The target was a hemoglobin from a flowering plant, and the binder was a nanobody. The site combined several target helices with a neighbouring loop.

Target sequence: MQSLQQKASEWSGVDPNDAFAIDETNLFEKLGLQAFINLSTNFYNRVYDDEEEWFRSIFSNSSKEDAIRNQYEFFVQRMGGPPLYSERKGHPALIGRHRPFPVTHKAADRWLQHMQQALDSVTDIDEDSKTKMMNFFRHTAFFLVAGDELKNQNQSVACKHAANKPAAE

Starting nanobody: EVQLVESGGGVVQPGGSLRLSCAASGFTLRYYINYWYRQAAGIERELIASIYPGGYTEYVDSVKGRFTISRDNSENTMYLQMNSLRAEDTGLYYCAALHEFLDPDSRYWGQGTLVTVSS

Structure prediction before any mutation:
Amino acid sequence: MQSLQQKASEWSGVDPNDAFAIDETNLFEKLGLQAFINLSTNFYNRVYDDEEEWFRSIFSNSSKEDAIRNQYEFFVQRMGGPPLYSERKGHPALIGRHRPFPVTHKAADRWLQHMQQALDSVTDIDEDSKTKMMNFFRHTAFFLVAGDELKNQNQSVACKHAANKPAAE
Amino acid sequence: EVQLVESGGGVVQPGGSLRLSCAASGFTLRYYINYWYRQAAGIERELIASIYPGGYTEYVDSVKGRFTISRDNSENTMYLQMNSLRAEDTGLYYCAALHEFLDPDSRYWGQGTLVTVSS
């Protein structure tokens, strides 16, 4: 059976070396907490202003403020900082819970478009870090799509109904 | 096939040192949270050390300053360096790995290696 990681590499077009290049340095120590807050704020401003209701509804179970905090705390934890997310919310277990990443291919593409634009708009992250982060996000988005498909078997229908799932926030 | 194989356990005197190894196959260890657990007789398995994909480490208070978790990505192996060992450190030591995005029930486990600290 093909692993979730193999599917993520195939679907994202990002091989594992590029996807995990974010781990070559401690990005939290390099960028600082405020850079992650700014990125997640910019990203969710875009998401909550998205004209497409099908996409916005994926995020309807939490407030924008809660979504921002959950995301930057996870990014901090993932990119070499302290486990801010896990200390507050427990193990992330993002597949099958309230997700910072979309669960369908279409949702993943739109999520990545917003994240790319958010990265392009912030000035406190250097270009090399942006490239590494974007490769990680591409690979991770499709890891979550693959994991959700495996768990649910009816991913496209379940994605819309999964908006009511309890959120880790 | 996914496997985690611990090695390096044995009998050591109080104050001594051991280094445990956990070799992974079938998956890339650095992409997972890696754990060491221990289990003394009659007690539930206890998490004692973690290393995250981003490099952050955590320890339970009873081992802080004495134990160090580390990872060698080229060998797909993690380690637990145990110094200043005490009798209460005696037990079975298990390595484990869990992807941050998967349910804890998906955690991979090793079979355990015995550490005995006695005179």

Initially, CDR1 lay against target Q5, F20 and D23, and CDR2 against the stretch from target Q77 to E87. CDR3 met the target's H91 to I95 loop and nearby helices. Numbering is sequential along each chain, rather than by an antibody scheme.

All structures and binding effects here were computed, not measured in a laboratory. Each variant placed a substitution in the baseline, the best nanobody up to that point.

## Variant 1: Y31F

Y31F left predicted binding about the same and was not kept. Without its hydroxyl, this CDR1 ring still rested against target Q5 and F20 and also reached P16, suggesting that the hydroxyl contributed little.

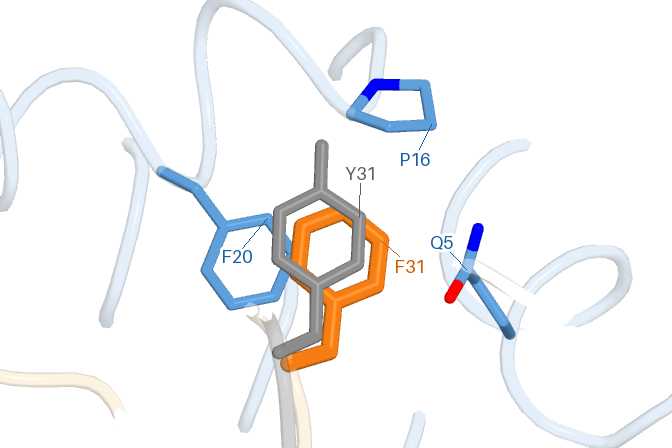
Y31F, with the old side chain gray, the new one orange, and target Q5, P16 and F20 blue. Only one of the repeated predictions is pictured each time, with dashes for its possible hydrogen bonds; the text counts only contacts that most of the models share.

## Variant 2: H99L

H99L sent predicted binding sharply downward and was discarded. The CDR3 histidine had leaned on target F143, whereas the leucine variant could not be placed reliably. A flat, polar ring may suit this spot better than a branched hydrocarbon.

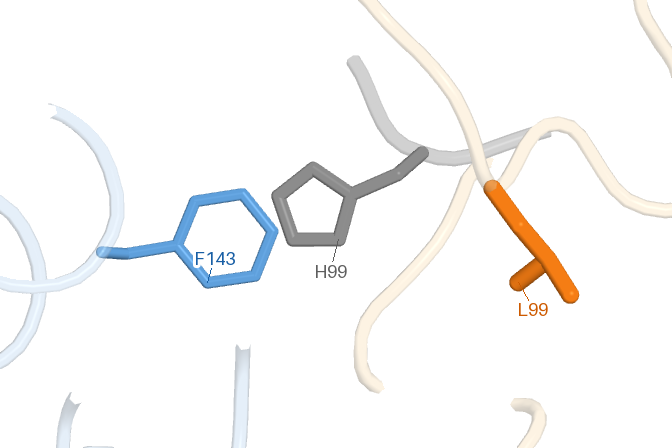
H99L laid onto the earlier pose, beside target F143.

## Variant 3: Y52D

The Y52D variant, set against the baseline, was a weaker predicted binder and was dropped. The CDR2 tyrosine had touched target Q77; with aspartate, the pose was uncertain. A short, charged side chain may be poorly accommodated here.

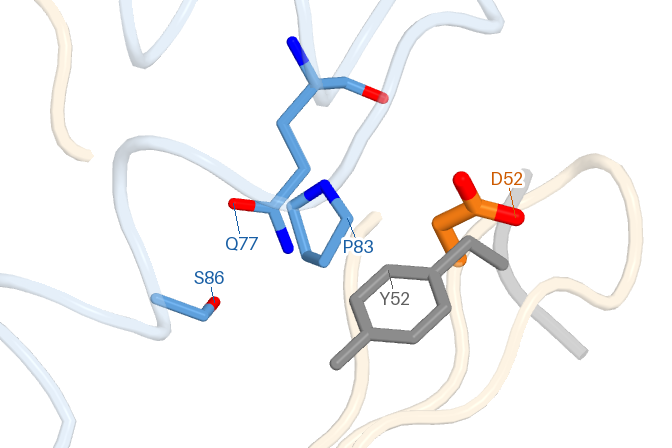
Y52D with target Q77, P83 and S86.

## Variant 4: E58K

Predicted binding by the E58K variant surpassed that of the baseline, and the substitution was carried forward. The CDR2 glutamate had sat near target E87, another negative charge. Lysine found no lasting partner, so the gain probably came from relieving repulsion.

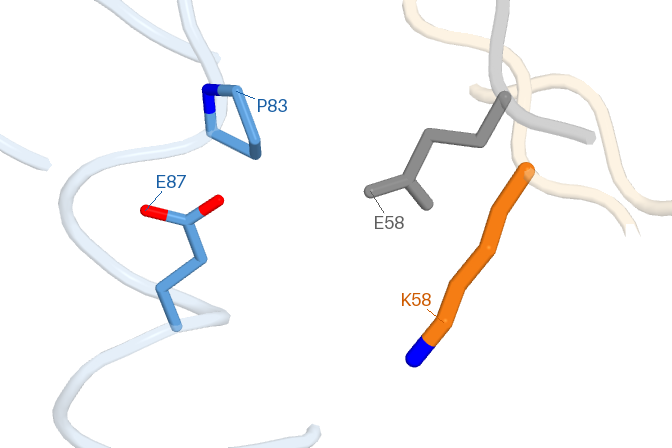
E58K with target P83 and E87.

## Variant 5: F101I

F101I did not appreciably move predicted binding and was not kept. The CDR3 phenylalanine had nestled among target F74, L94, I95, T140, F143 and L144. Isoleucine preserved the backbone hydrogen bonds to target L94 and I95 but lost packing against F74 and I95. The pose shifted, and new contacts, including hydrogen bonds from binder T28 to target Q5, may have compensated.

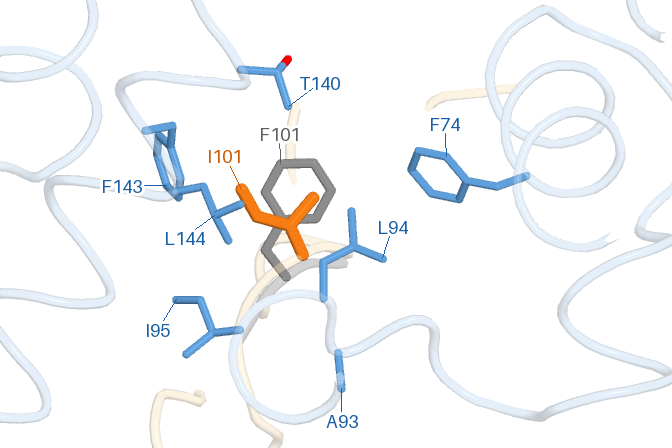
F101I among target F74, L94, I95, T140, F143 and L144.

## Variant 6: Y52L

With Y52L, predicted binding stayed roughly level, and the baseline stood. Tyrosine now only grazed target Q77 and S86. Leucine settled against target Q77 in a shifted pose, where binder T28 hydrogen-bonded to target Q5. The aromatic ring appeared dispensable.

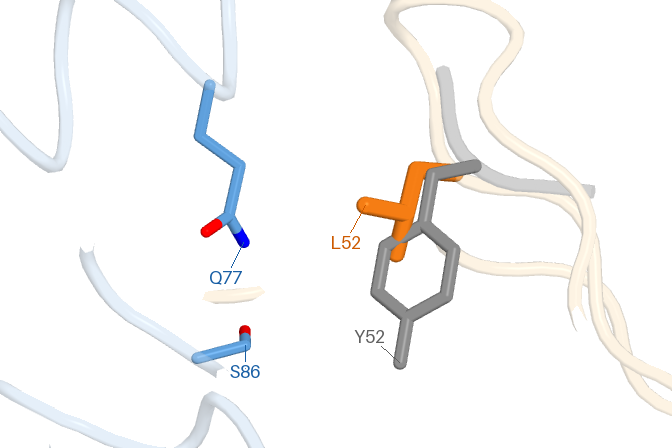
Y52L with target Q77 and S86.

## Variant 7: D103P

The D103P variant was a stronger predicted binder than the baseline and replaced it. The CDR3 aspartate's salt bridge to target K151 disappeared, and proline merely brushed target A93. However, the pose moved, bringing binder Y52 against target Q77 and P83, and binder Y56 against target G81. Proline restricts the backbone and may have held CDR3 in a favorable shape.

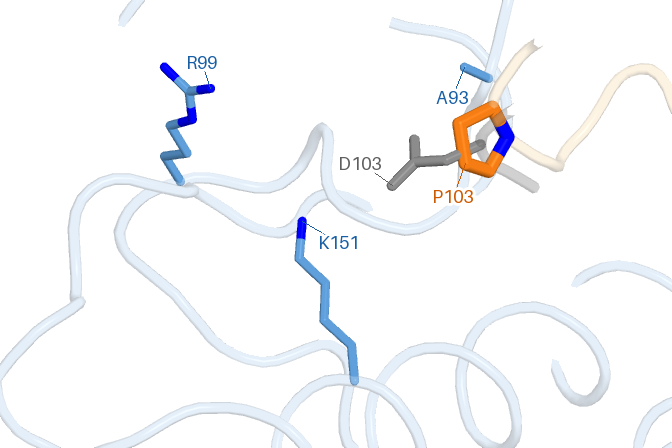
D103P with target A93, R99 and K151.

## Variant 8: F101I

On the E58K+D103P baseline, modelled binding by the F101I variant trailed, and it was dropped. The backbone hydrogen bonds survived, but packing against target F74, I95 and T140 did not. As the pose shifted, binder Y31 and Y52 also lost contacts, while T28 and L102 gained some. Isoleucine probably filled the hydrophobic pocket less completely.

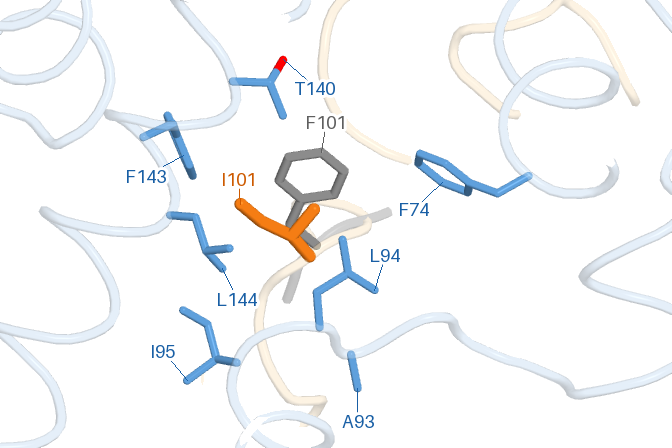
F101I with target F74, L94, I95, T140, F143 and L144.

## Variant 9: E100L

E100L greatly impaired predicted binding and was rejected. In this baseline, the CDR3 glutamate hydrogen-bonded to target Q77 and, through its backbone, to target H91 and A93. Leucine lay against target F74 and P92 but kept only the H91 bond. The added nonpolar contact apparently could not replace the polar anchoring.

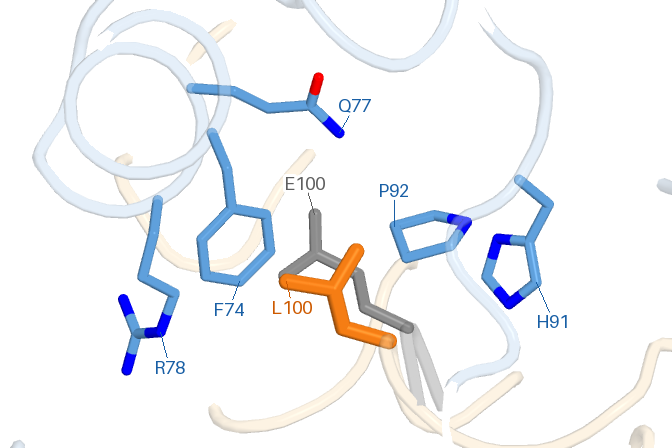
E100L with target F74, Q77, R78, H91 and P92.

## Variant 10: Y31D

Y31D moved predicted binding upward and joined the baseline. Like tyrosine, aspartate touched target F20, but it exchanged the Q5 contact for a salt bridge to target R78, a plausible source of the gain. The pose also shifted: the backbones of binder G26 and T28 bonded to target Q6 and Q5, respectively, while binder Y52 and Y56 gave up some packing.

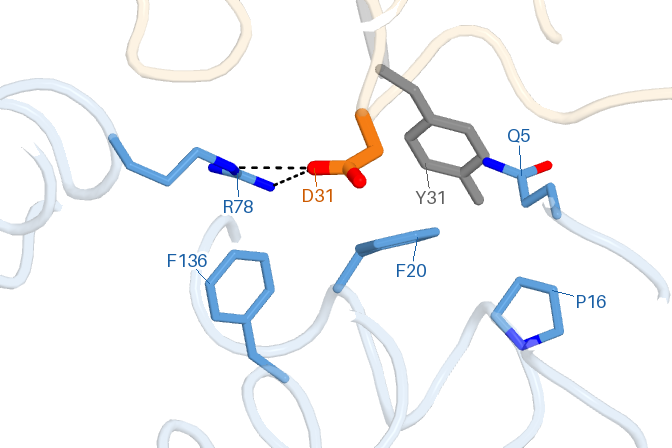
Y31D with target Q5, P16, F20, R78 and F136.

## Variant 11: P53Y

The P53Y variant, compared with the E58K+D103P+Y31D baseline, was a far weaker predicted binder and was discarded. Tyrosine met target R78, as the CDR2 proline had, but the pose changed. Although CDR2 gained contacts, binder D31 lost its salt bridge and G26 and T28 their hydrogen bonds. Removing proline may have reshaped the loop.

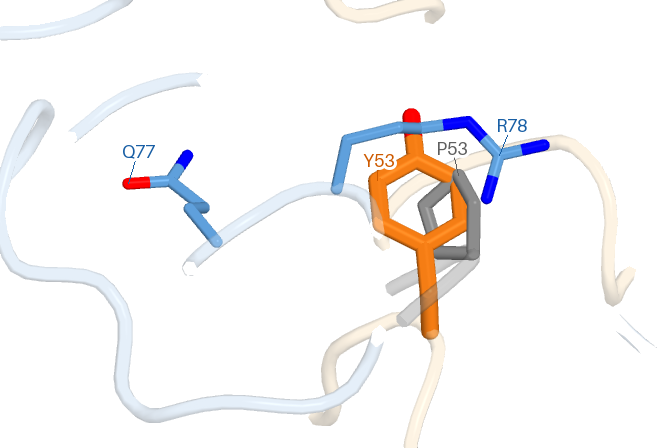
P53Y with target Q77 and R78.

## Variant 12: F101I

With F101I on top of E58K+D103P+Y31D, computed binding fell short of the baseline, so phenylalanine stayed. Isoleucine touched only target F143 and L144, losing the rest of the pocket and the backbone bonds to target L94 and I95. The larger ring seemed to seat this part of CDR3 better.

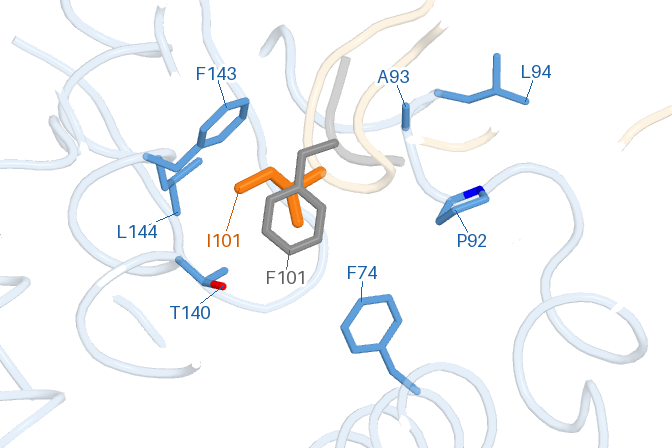
F101I with target F74, L94, T140, F143 and L144.

## Variant 13: E100R

E100R severely weakened predicted binding and was not kept. Glutamate's hydrogen bonds to target Q77, H91 and A93 vanished. In an altered pose, arginine lay against target F20 and F143 and bonded to target R78 and H139. As with leucine, new contacts apparently did not make up for the original network.

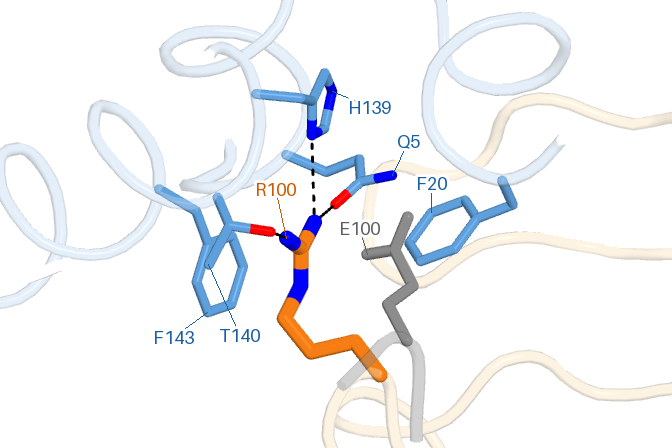
E100R, with the old binder laid onto the new pose, near target F20, H139 and F143.

## Variant 14: R30W

For R30W, the predicted direction of binding was downward, and arginine was retained. This CDR1 residue had contacted target F20 and D23, whereas tryptophan kept only F20, with mixed gains and losses elsewhere. A flexible, positive side chain probably better suited the target's acidic D23.

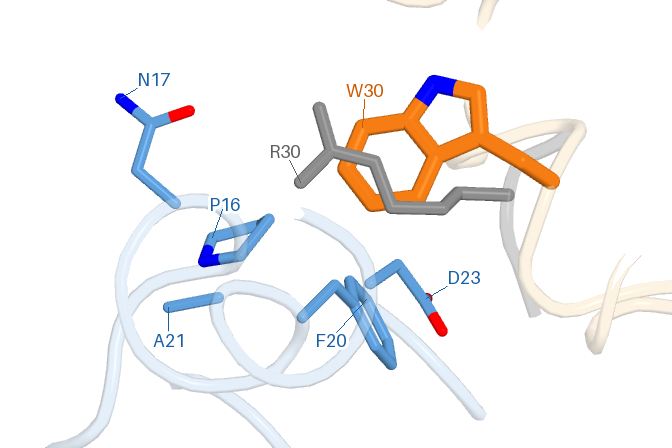
R30W with target P16, N17, F20, A21 and D23.

## Variant 15: P103F

The P103F variant was predicted to bind far more weakly than the baseline and was rejected. Proline had only skimmed target A93 and I95, and phenylalanine yielded no dependable pose. The contacts did not explain so large a loss, though it was consistent with proline shaping CDR3.

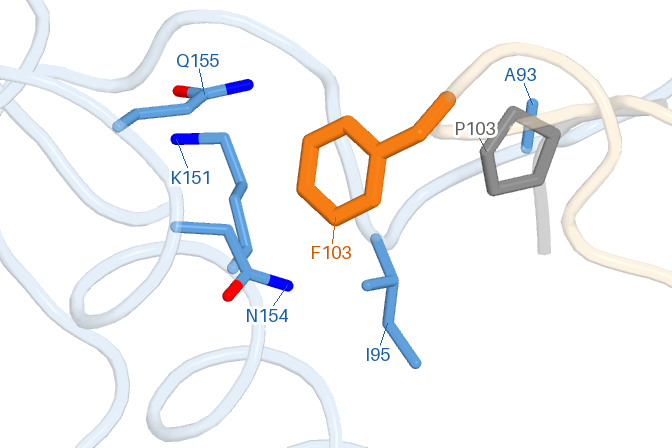
P103F laid onto the earlier pose, near target A93, I95 and K151.

## Variant 16: Y52L

On the E58K+D103P+Y31D background, predicted binding by the Y52L variant resembled that of the baseline, which stayed. Leucine again replaced glancing contacts at target Q77 and S86 with packing against Q77, while binder R30 lost touch with target D23. Either uncharged side chain seemed adequate.

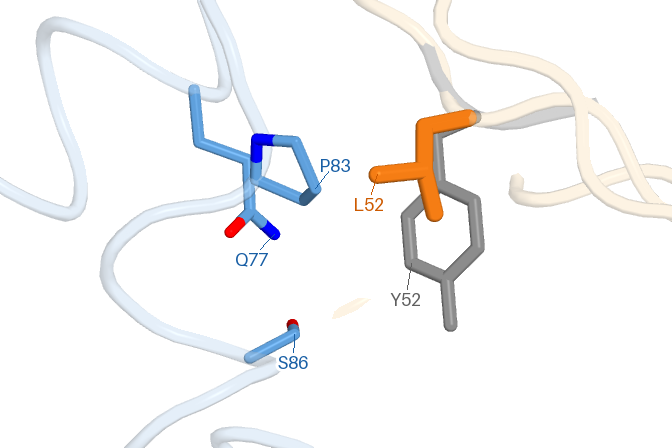
Y52L with target Q77, P83 and S86.

## Variant 17: P53E

P53E greatly reduced predicted binding and was dropped. Glutamate rested against target R78, as proline had, but formed no salt bridge despite the opposite charge. Binder G26 lost its bond to target Q6, while binder D31 and Y52 gained contacts. These changes hardly explained the drop; together with P53Y, it suggested a structural role for proline.

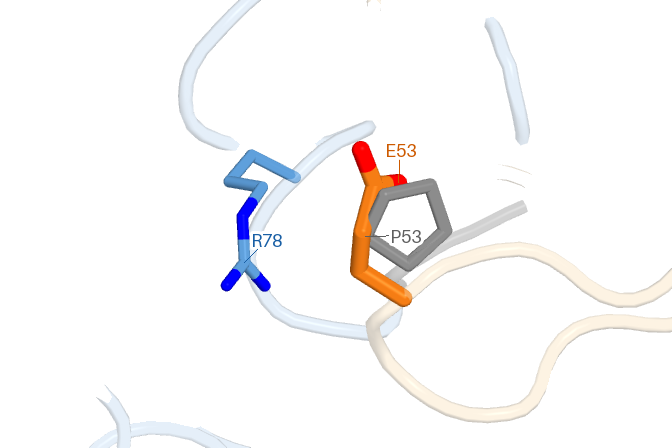
P53E beside target R78.

## The resulting design

The best design was E58K+D103P+Y31D, with far better predicted binding than the starting nanobody and a confidently modelled interface.

Final sequence: EVQLVESGGGVVQPGGSLRLSCAASGFTLRDYINYWYRQAAGIERELIASIYPGGYTKYVDSVKGRFTISRDNSENTMYLQMNSLRAEDTGLYYCAALHEFLPPDSRYWGQGTLVTVSS

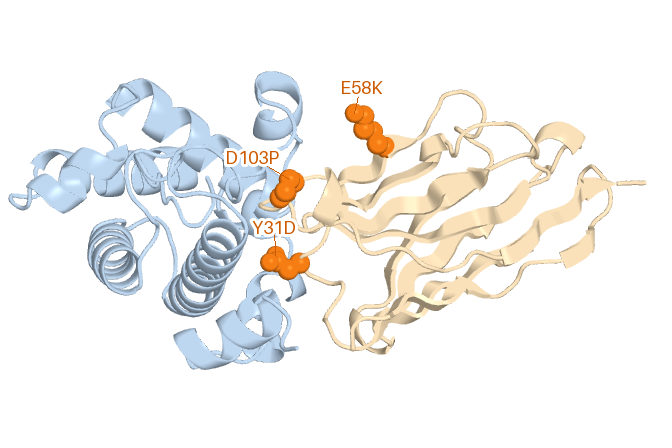
The final complex, with the target pale blue, the binder pale orange, and the side chains of E58K+D103P+Y31D as orange spheres.

## What the predictions favored

The predictions favored a CDR3 anchored by backbone hydrogen bonds to the target's H91 to I95 loop. Binder E100 added a polar link to target Q77, binder F101 filled the hydrophobic pocket with an aromatic ring, and binder H99 lay against target F143. Binder L98 and L102 also made contact but were never varied.

Elsewhere, the preferred binder charges complemented the target: aspartate at 31 facing target R78, arginine at 30 near target D23, and lysine rather than glutamate at 58 near target E87. Proline was favored at binder positions 53 and 103, probably for loop shape, while 52 accepted tyrosine or leucine.

The binder changes to avoid were aspartate at 52, tryptophan at 30, isoleucine at 101 once P103 was present, and above all the tested replacements of P53, H99, E100 and P103.